# Fitting a minibinder to a glycosyltransferase-like domain

Exposed nonpolar side chains pose a problem of fit: a binder must cover them closely while leaving nearby polar groups with water or a hydrogen-bond partner. Such a surface was the site here, on a glycosyltransferase subfamily 4-like N-terminal domain-containing protein from unclassified Elusimicrobiota.

Target sequence: MNIVHLEDEPWDSGIAHYAVTLAAQQASRGHRVEFWGANDSPVLKDAAARGLPVRAWQPGPAGWLQIPSLRRKIKAFFPQILNAHTGSSHALALMIAPKGAAVVRTRGDARPVMATSLTRWSARRTQAFIAANRAIAAQISSSFPQARVSLVCQGIEGPDANAPMPGGPVVGMIARFDPVKGHGYLFDAARILKPRVPHLKVICAGEGSLLERLRWQLKPLGLDATVLLPGRVPDKWVFLLGCRIGVTDSTGSEAVSRAALEWMAAGRPLVATRVGCLPDLVEDGVTGLLAPPGDAAALASAVKSLLDDPARAEAMGARARERWSLMFSLDAFYLATQDVYGEALDSLSR

Starting binder, 92 residues: MSPFDELDVPEDFKIFLKGLEKLVELAAEKGPEKQKELREYMDEIGKEISPDGDMDFIEFAIEFFKAIKEKFPEFADVLDEIIKKLEEERDK

Nothing was measured in a laboratory; all structures and outcomes were computed.

The site centered on the target's helical stretch from Pro61 to Arg71, with Met95, Leu118 and Trp121 alongside. The binder met it mainly with its N-terminal loop and first two helices. Each candidate carried mutations in the binder and was compared with the baseline, the best design up to that point.

## Helix 1 and the loop after helix 2

Computationally, the binder carrying Phe13Asn + Leu17Gln bound far less favorably than the starting design. In helix 1, both original side chains had rested against target Trp64, and Phe13 also against target Met95. The candidate could not be placed reliably on the target. Two amides were probably poor cover for this nonpolar surface, although their separate effects were unknown.

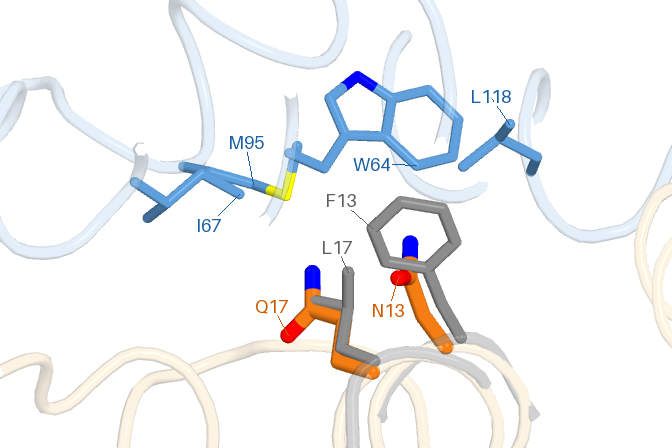
Phe13Asn + Leu17Gln laid onto the earlier pose near target Trp64, Ile67, Met95 and Leu118, with old side chains gray, new ones orange and target residues blue. Throughout, dashed lines are the polar contacts of just the one model drawn; the text counts only contacts that most of the models share.

As a result of Pro51Asn + Asp52Tyr, predicted affinity held about steady. The binder's loop residue Pro51 had touched target Gly87 and Ser88, while its Asp52 formed salt bridges with target Arg105, Arg107 and Arg111. Neither replacement kept a consistent contact, which suggested that those interactions contributed little. The baseline was unchanged.

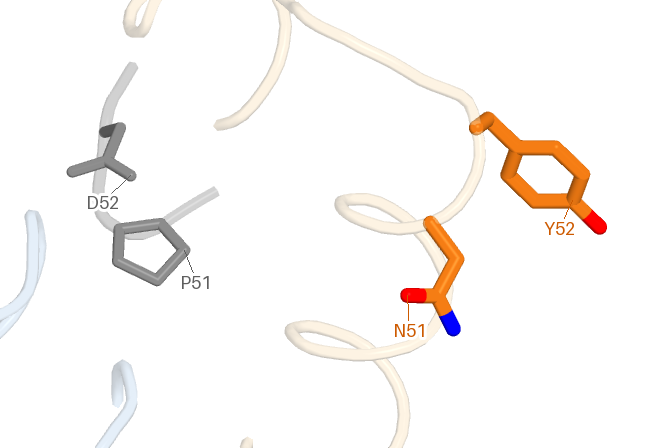
Pro51Asn + Asp52Tyr, with the old binder laid onto the new pose and no target residue near enough to draw.

## Helix 2 and the tryptophan face

The Arg39Lys candidate was predicted to bind better and became the baseline. In helix 2, arginine had only grazed target Gln58 and Ala62, whereas lysine packed against Ala62. The binder's Asp43 also gained a hydrogen bond to the backbone of that alanine, although its Phe16 lost contact with target Pro61. The slimmer side chain may have let helix 2 settle more closely.

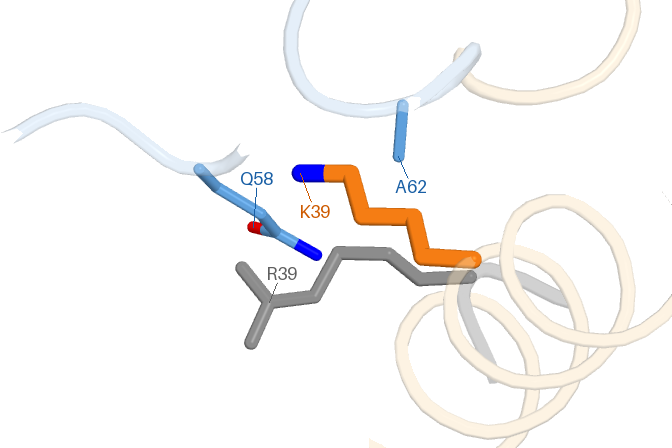
Arg39Lys beside target Gln58 and Ala62.

The Phe13Leu + Asp43Asn candidate's predicted affinity increased, and both mutations joined Lys39 in the baseline. Leucine kept the contact with target Trp64 and exchanged target Met95 for Leu118. Asparagine gave up a hydrogen bond to target Gln58 but retained the one to the Ala62 backbone, and binder Phe16 returned to target Pro61. A neutral amide is cheaper to shield from water than a carboxylate, which may have helped, but neither mutation was tested alone.

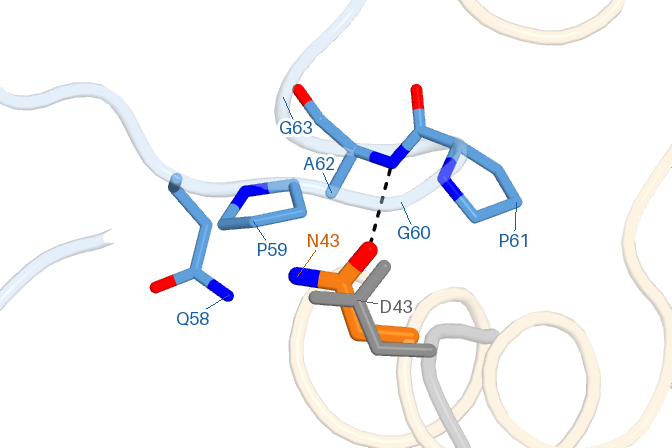
Asp43Asn beside the target segment from Gln58 to Gly63.

With Phe16His + Pro51Ala in place, predicted binding fell sharply. Binder Phe16 had spanned target Pro61 and Trp64; the smaller, more polar histidine reached only Pro61. Binder position 51 moved from target Trp64 to Trp11 as the pose shifted. Since Pro51 had been replaced earlier without evident cost, histidine was the likelier cause.

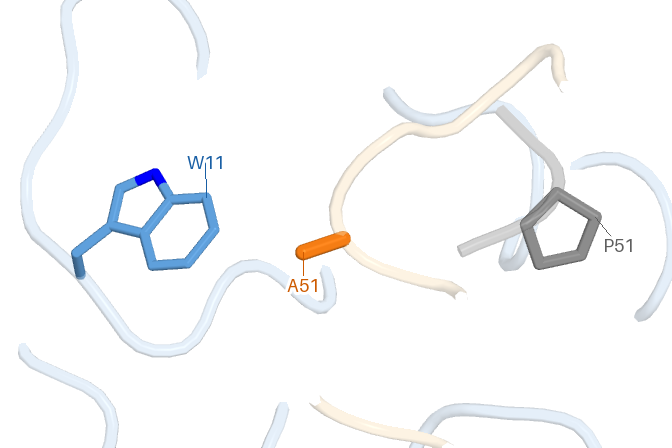
Pro51Ala near target Trp11, with the old binder laid onto the new pose.

## The N-terminal loop

In the computation, the Pro10Met candidate bound less favorably than the baseline. Methionine touched the same target residues as proline, Leu118 and Trp121, but binder Asp8 lost its backbone hydrogen bond to Trp121. Proline restricts backbone rotation, so its value may have lain in shaping the loop.

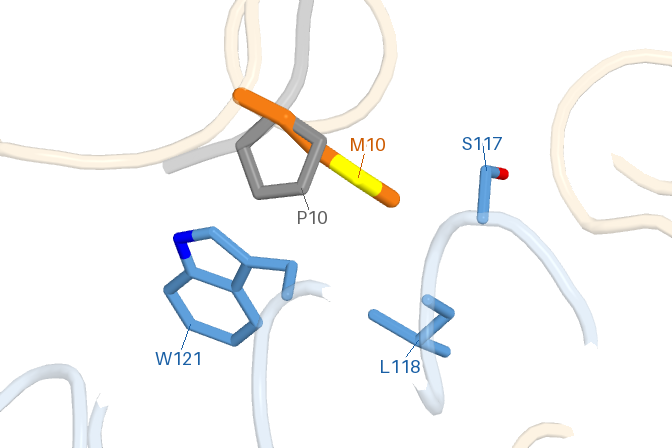
Pro10Met beside target Ser117, Leu118 and Trp121.

Following Phe4Ala + Asp12Glu, predicted affinity decreased. The ring of binder Phe4 had covered target Leu65, Ile67 and Pro68, and alanine maintained none of those contacts. At the start of helix 1, glutamate remained as peripheral as aspartate, merely brushing target Ser117 and Leu118. Removal of the ring was the more plausible explanation.

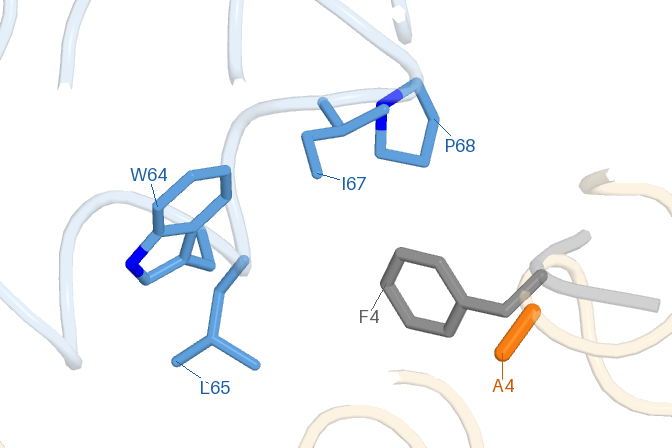
Phe4Ala beside target Trp64, Leu65, Ile67 and Pro68.

## Around the target's Pro61 to Leu65 segment

The Gly46Arg + Asp52Tyr candidate was predicted to bind much worse and was dropped. Arginine pressed against target Pro61, which glycine in helix 2 had scarcely touched, and tyrosine traded a salt bridge with target Arg105 for packing on Arg111. Binder Asn43 lost both its packing and its hydrogen bond at target Ala62. Because Tyr52 had been tolerated in an earlier pair, the bulky arginine was suspected of displacing helix 2.

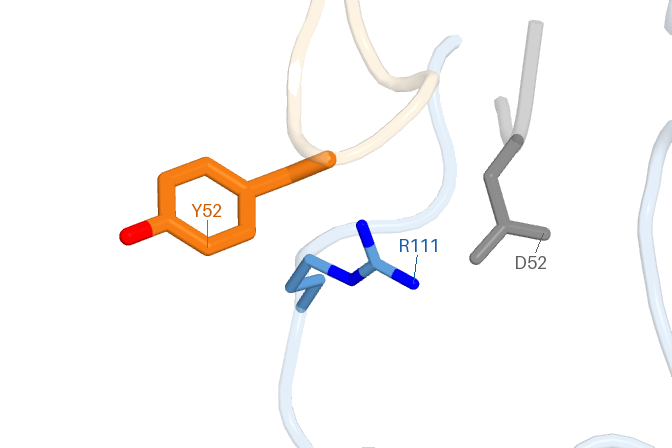
Asp52Tyr near target Arg111, with the old binder laid onto the new pose.

The Leu13Val + Leu20Trp candidate's modelled affinity decreased steeply. In helix 1, the shorter valine no longer reached target Trp64. Tryptophan added target Ala62 and Trp64 to leucine's partners, Pro61 and Leu65, but binder Lys39 lost its packing on Ala62 and binder Asn43 its hydrogen bond there. A gap at one position, crowding at the other, or both could have been responsible.

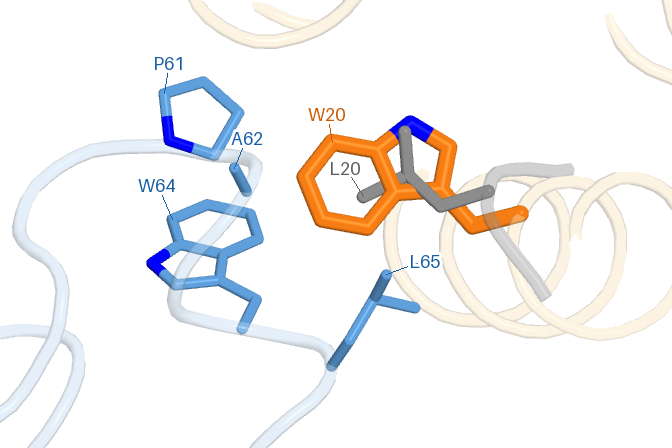
Leu20Trp against target Pro61, Ala62, Trp64 and Leu65.

With Phe4Leu + Asn43Phe in place, predicted binding dropped markedly. No dependable pose emerged, so the new contacts could not be assessed. Leucine offered less surface for the patch around target Pro68, and a phenylalanine side chain could not hydrogen-bond to the target's Ala62 backbone as asparagine had.

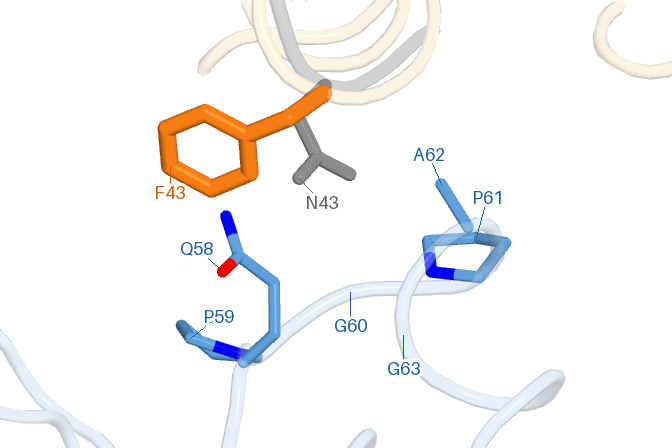
Asn43Phe beside the target segment from Gln58 to Gly63.

Computationally, the binder carrying Phe4Tyr + Asn43Leu compared unfavorably with the baseline. Tyrosine kept target Ile67 and Pro68 and added a hydrogen bond to the target's Trp64 backbone, but lost Leu65. Leucine packed on target Gln58 and gave up both interactions with Ala62. Both nonpolar replacements at binder position 43 had thus accompanied a decline, consistent with a need for a polar group, though each came with a mutation at position 4.

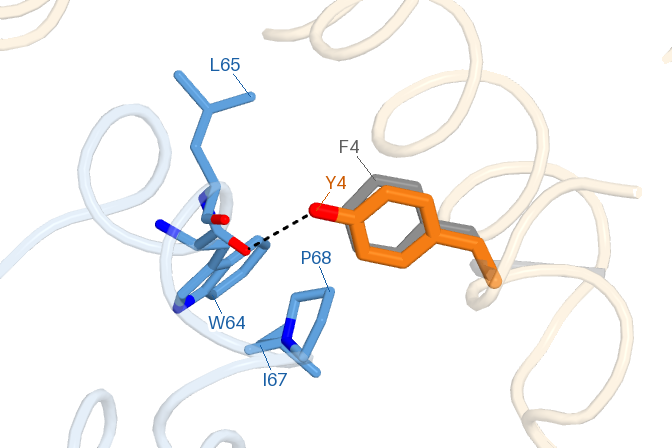
Phe4Tyr beside target Trp64, Leu65, Ile67 and Pro68.

As a result of Phe16Leu + Lys39His, expected affinity decreased greatly. Leucine retained target Trp64 but not Pro61, the reverse of histidine at the same position. His39 hardly reached target Ala62, and binder Asn43 lost its hold there. Neither replacement for Phe16 had spanned both target rings, but the disturbance in helix 2 could equally have explained this result.

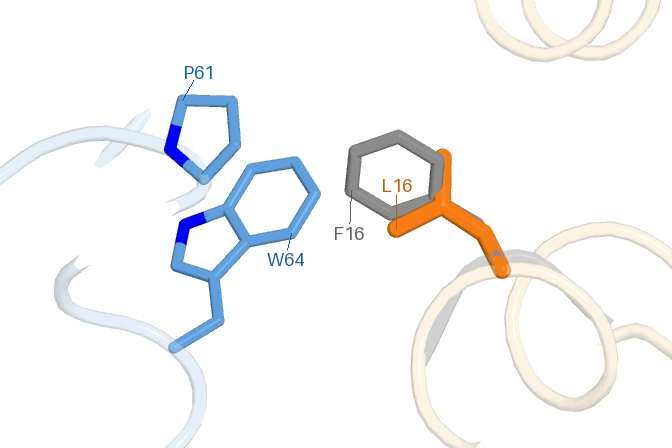
Phe16Leu beside target Pro61 and Trp64.

## The rim and the flanks of the interface

The Val24Ser + Leu79Ile candidate was predicted to bind better, and both mutations passed into the baseline. Serine in helix 1 touched target Leu65 as valine had, while position 79 in helix 4 made no regular target contact in either form. The only other change was that binder Pro51 left target Trp64. The contacts did not explain the gain.

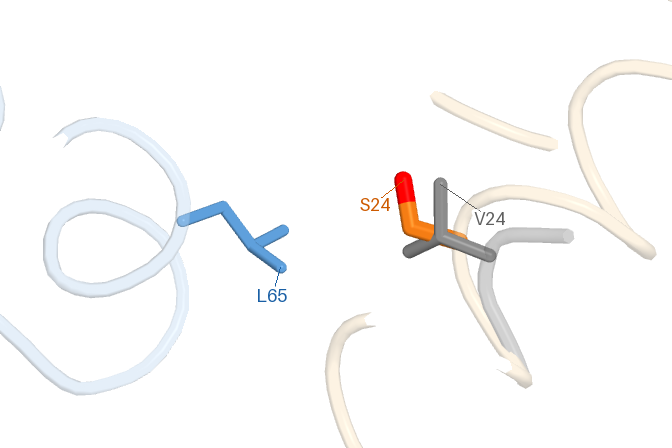
Val24Ser beside target Leu65.

The Pro10Leu + Asp56Thr candidate's computed affinity decreased sharply, and its position on the target was uncertain. Binder Pro10 had rested on target Trp121, whereas the binder's loop residue Asp56 had no stable partner on the target. As with methionine, losing proline's rigidity was a plausible cause, although an indirect effect of threonine could not be excluded.

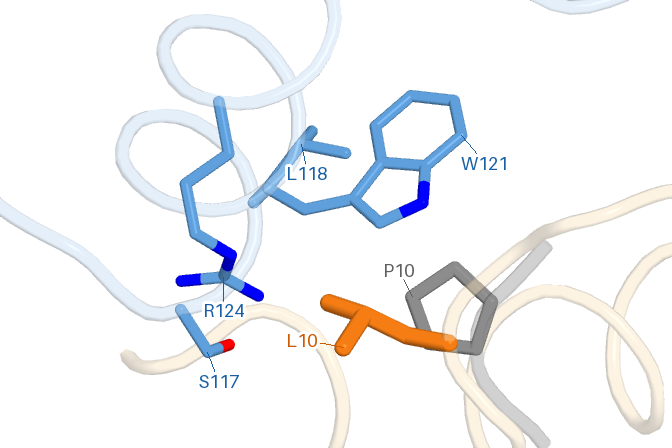
Pro10Leu near target Ser117, Leu118, Trp121 and Arg124.

With Val9Asn + Leu20Val in place, predicted binding fell steeply. Binder Val9 had packed against target Met95 and Trp121, and binder Leu20 against target Pro61 and Leu65. The candidate had no trustworthy pose. It made one nonpolar contact polar and shortened another with a residue less suited to helices, and either change could have been costly.

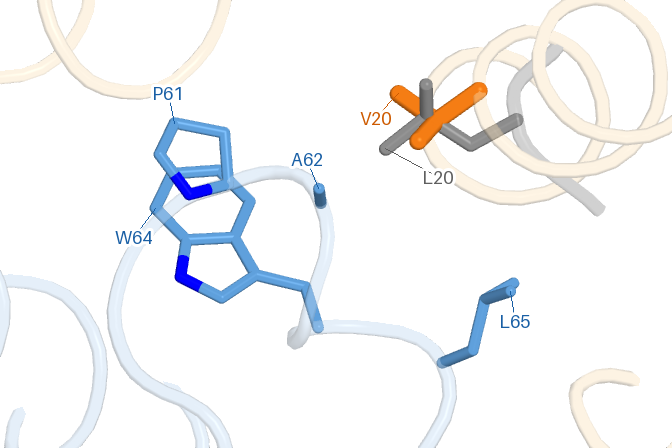
Leu20Val near target Pro61, Ala62, Trp64 and Leu65.

In the computation, the Glu21Asp candidate bound comparably to the baseline and was not carried forward. Both acidic side chains in helix 1 only skimmed target Leu65, so shortening this one probably removed little. A new contact between binder Pro51 and target Ala91 brought no evident benefit.

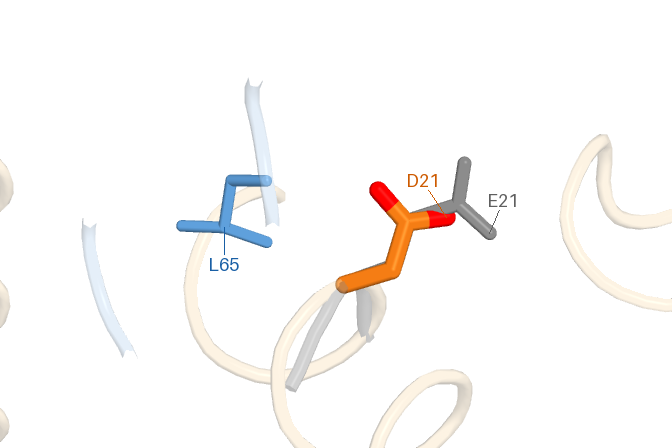
Glu21Asp beside target Leu65.

## The whole interface

The best design carried Phe13Leu + Val24Ser + Arg39Lys + Asp43Asn + Leu79Ile. It was predicted to bind far better than the starting design, with a confidently modelled interface.

Final binder: MSPFDELDVPEDLKIFLKGLEKLSELAAEKGPEKQKELKEYMNEIGKEISPDGDMDFIEFAIEFFKAIKEKFPEFADVIDEIIKKLEEERDK

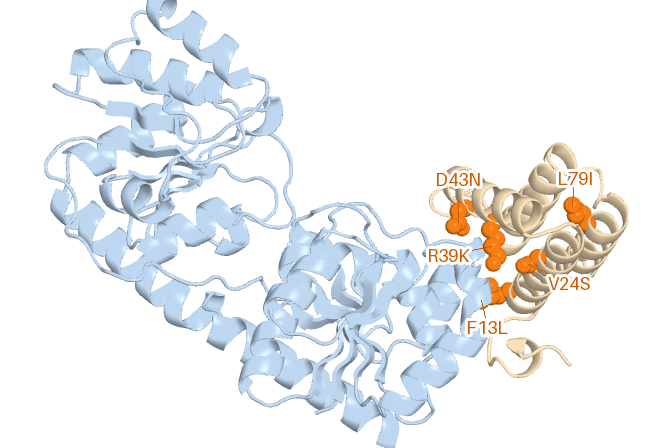
The final complex, with the target pale blue, the binder pale orange and the side chains that differ from the start as orange spheres.

The predictions favored closely fitted nonpolar cover for target Pro61, Trp64 and Leu65, supplied by leucines at binder positions 13, 17 and 20 and phenylalanine at 16. In the binder's N-terminal loop, they favored Phe4 beside target Ile67 and Pro68, and Val9 and a rigid Pro10 against target Trp121. Binder Leu7 added packing on target Ile67, and binder Asp8 paired with target Arg125, though neither was varied.

Along helix 2, the favored arrangement placed a slender Lys39 against target Ala62 and a small polar side chain at position 43, where the final asparagine hydrogen-bonded to the backbone of target Pro59 and Ala62. The binder's rim was more permissive, accepting Ser24, Asp21 and changes at positions 51 and 52.

Since most mutations came in pairs, the cautions were largely inferences. The predictions argued against polar or shortened side chains on the nonpolar face, replacement of binder Pro10, nonpolar residues at binder position 43, and extra bulk at binder positions 20 and 46.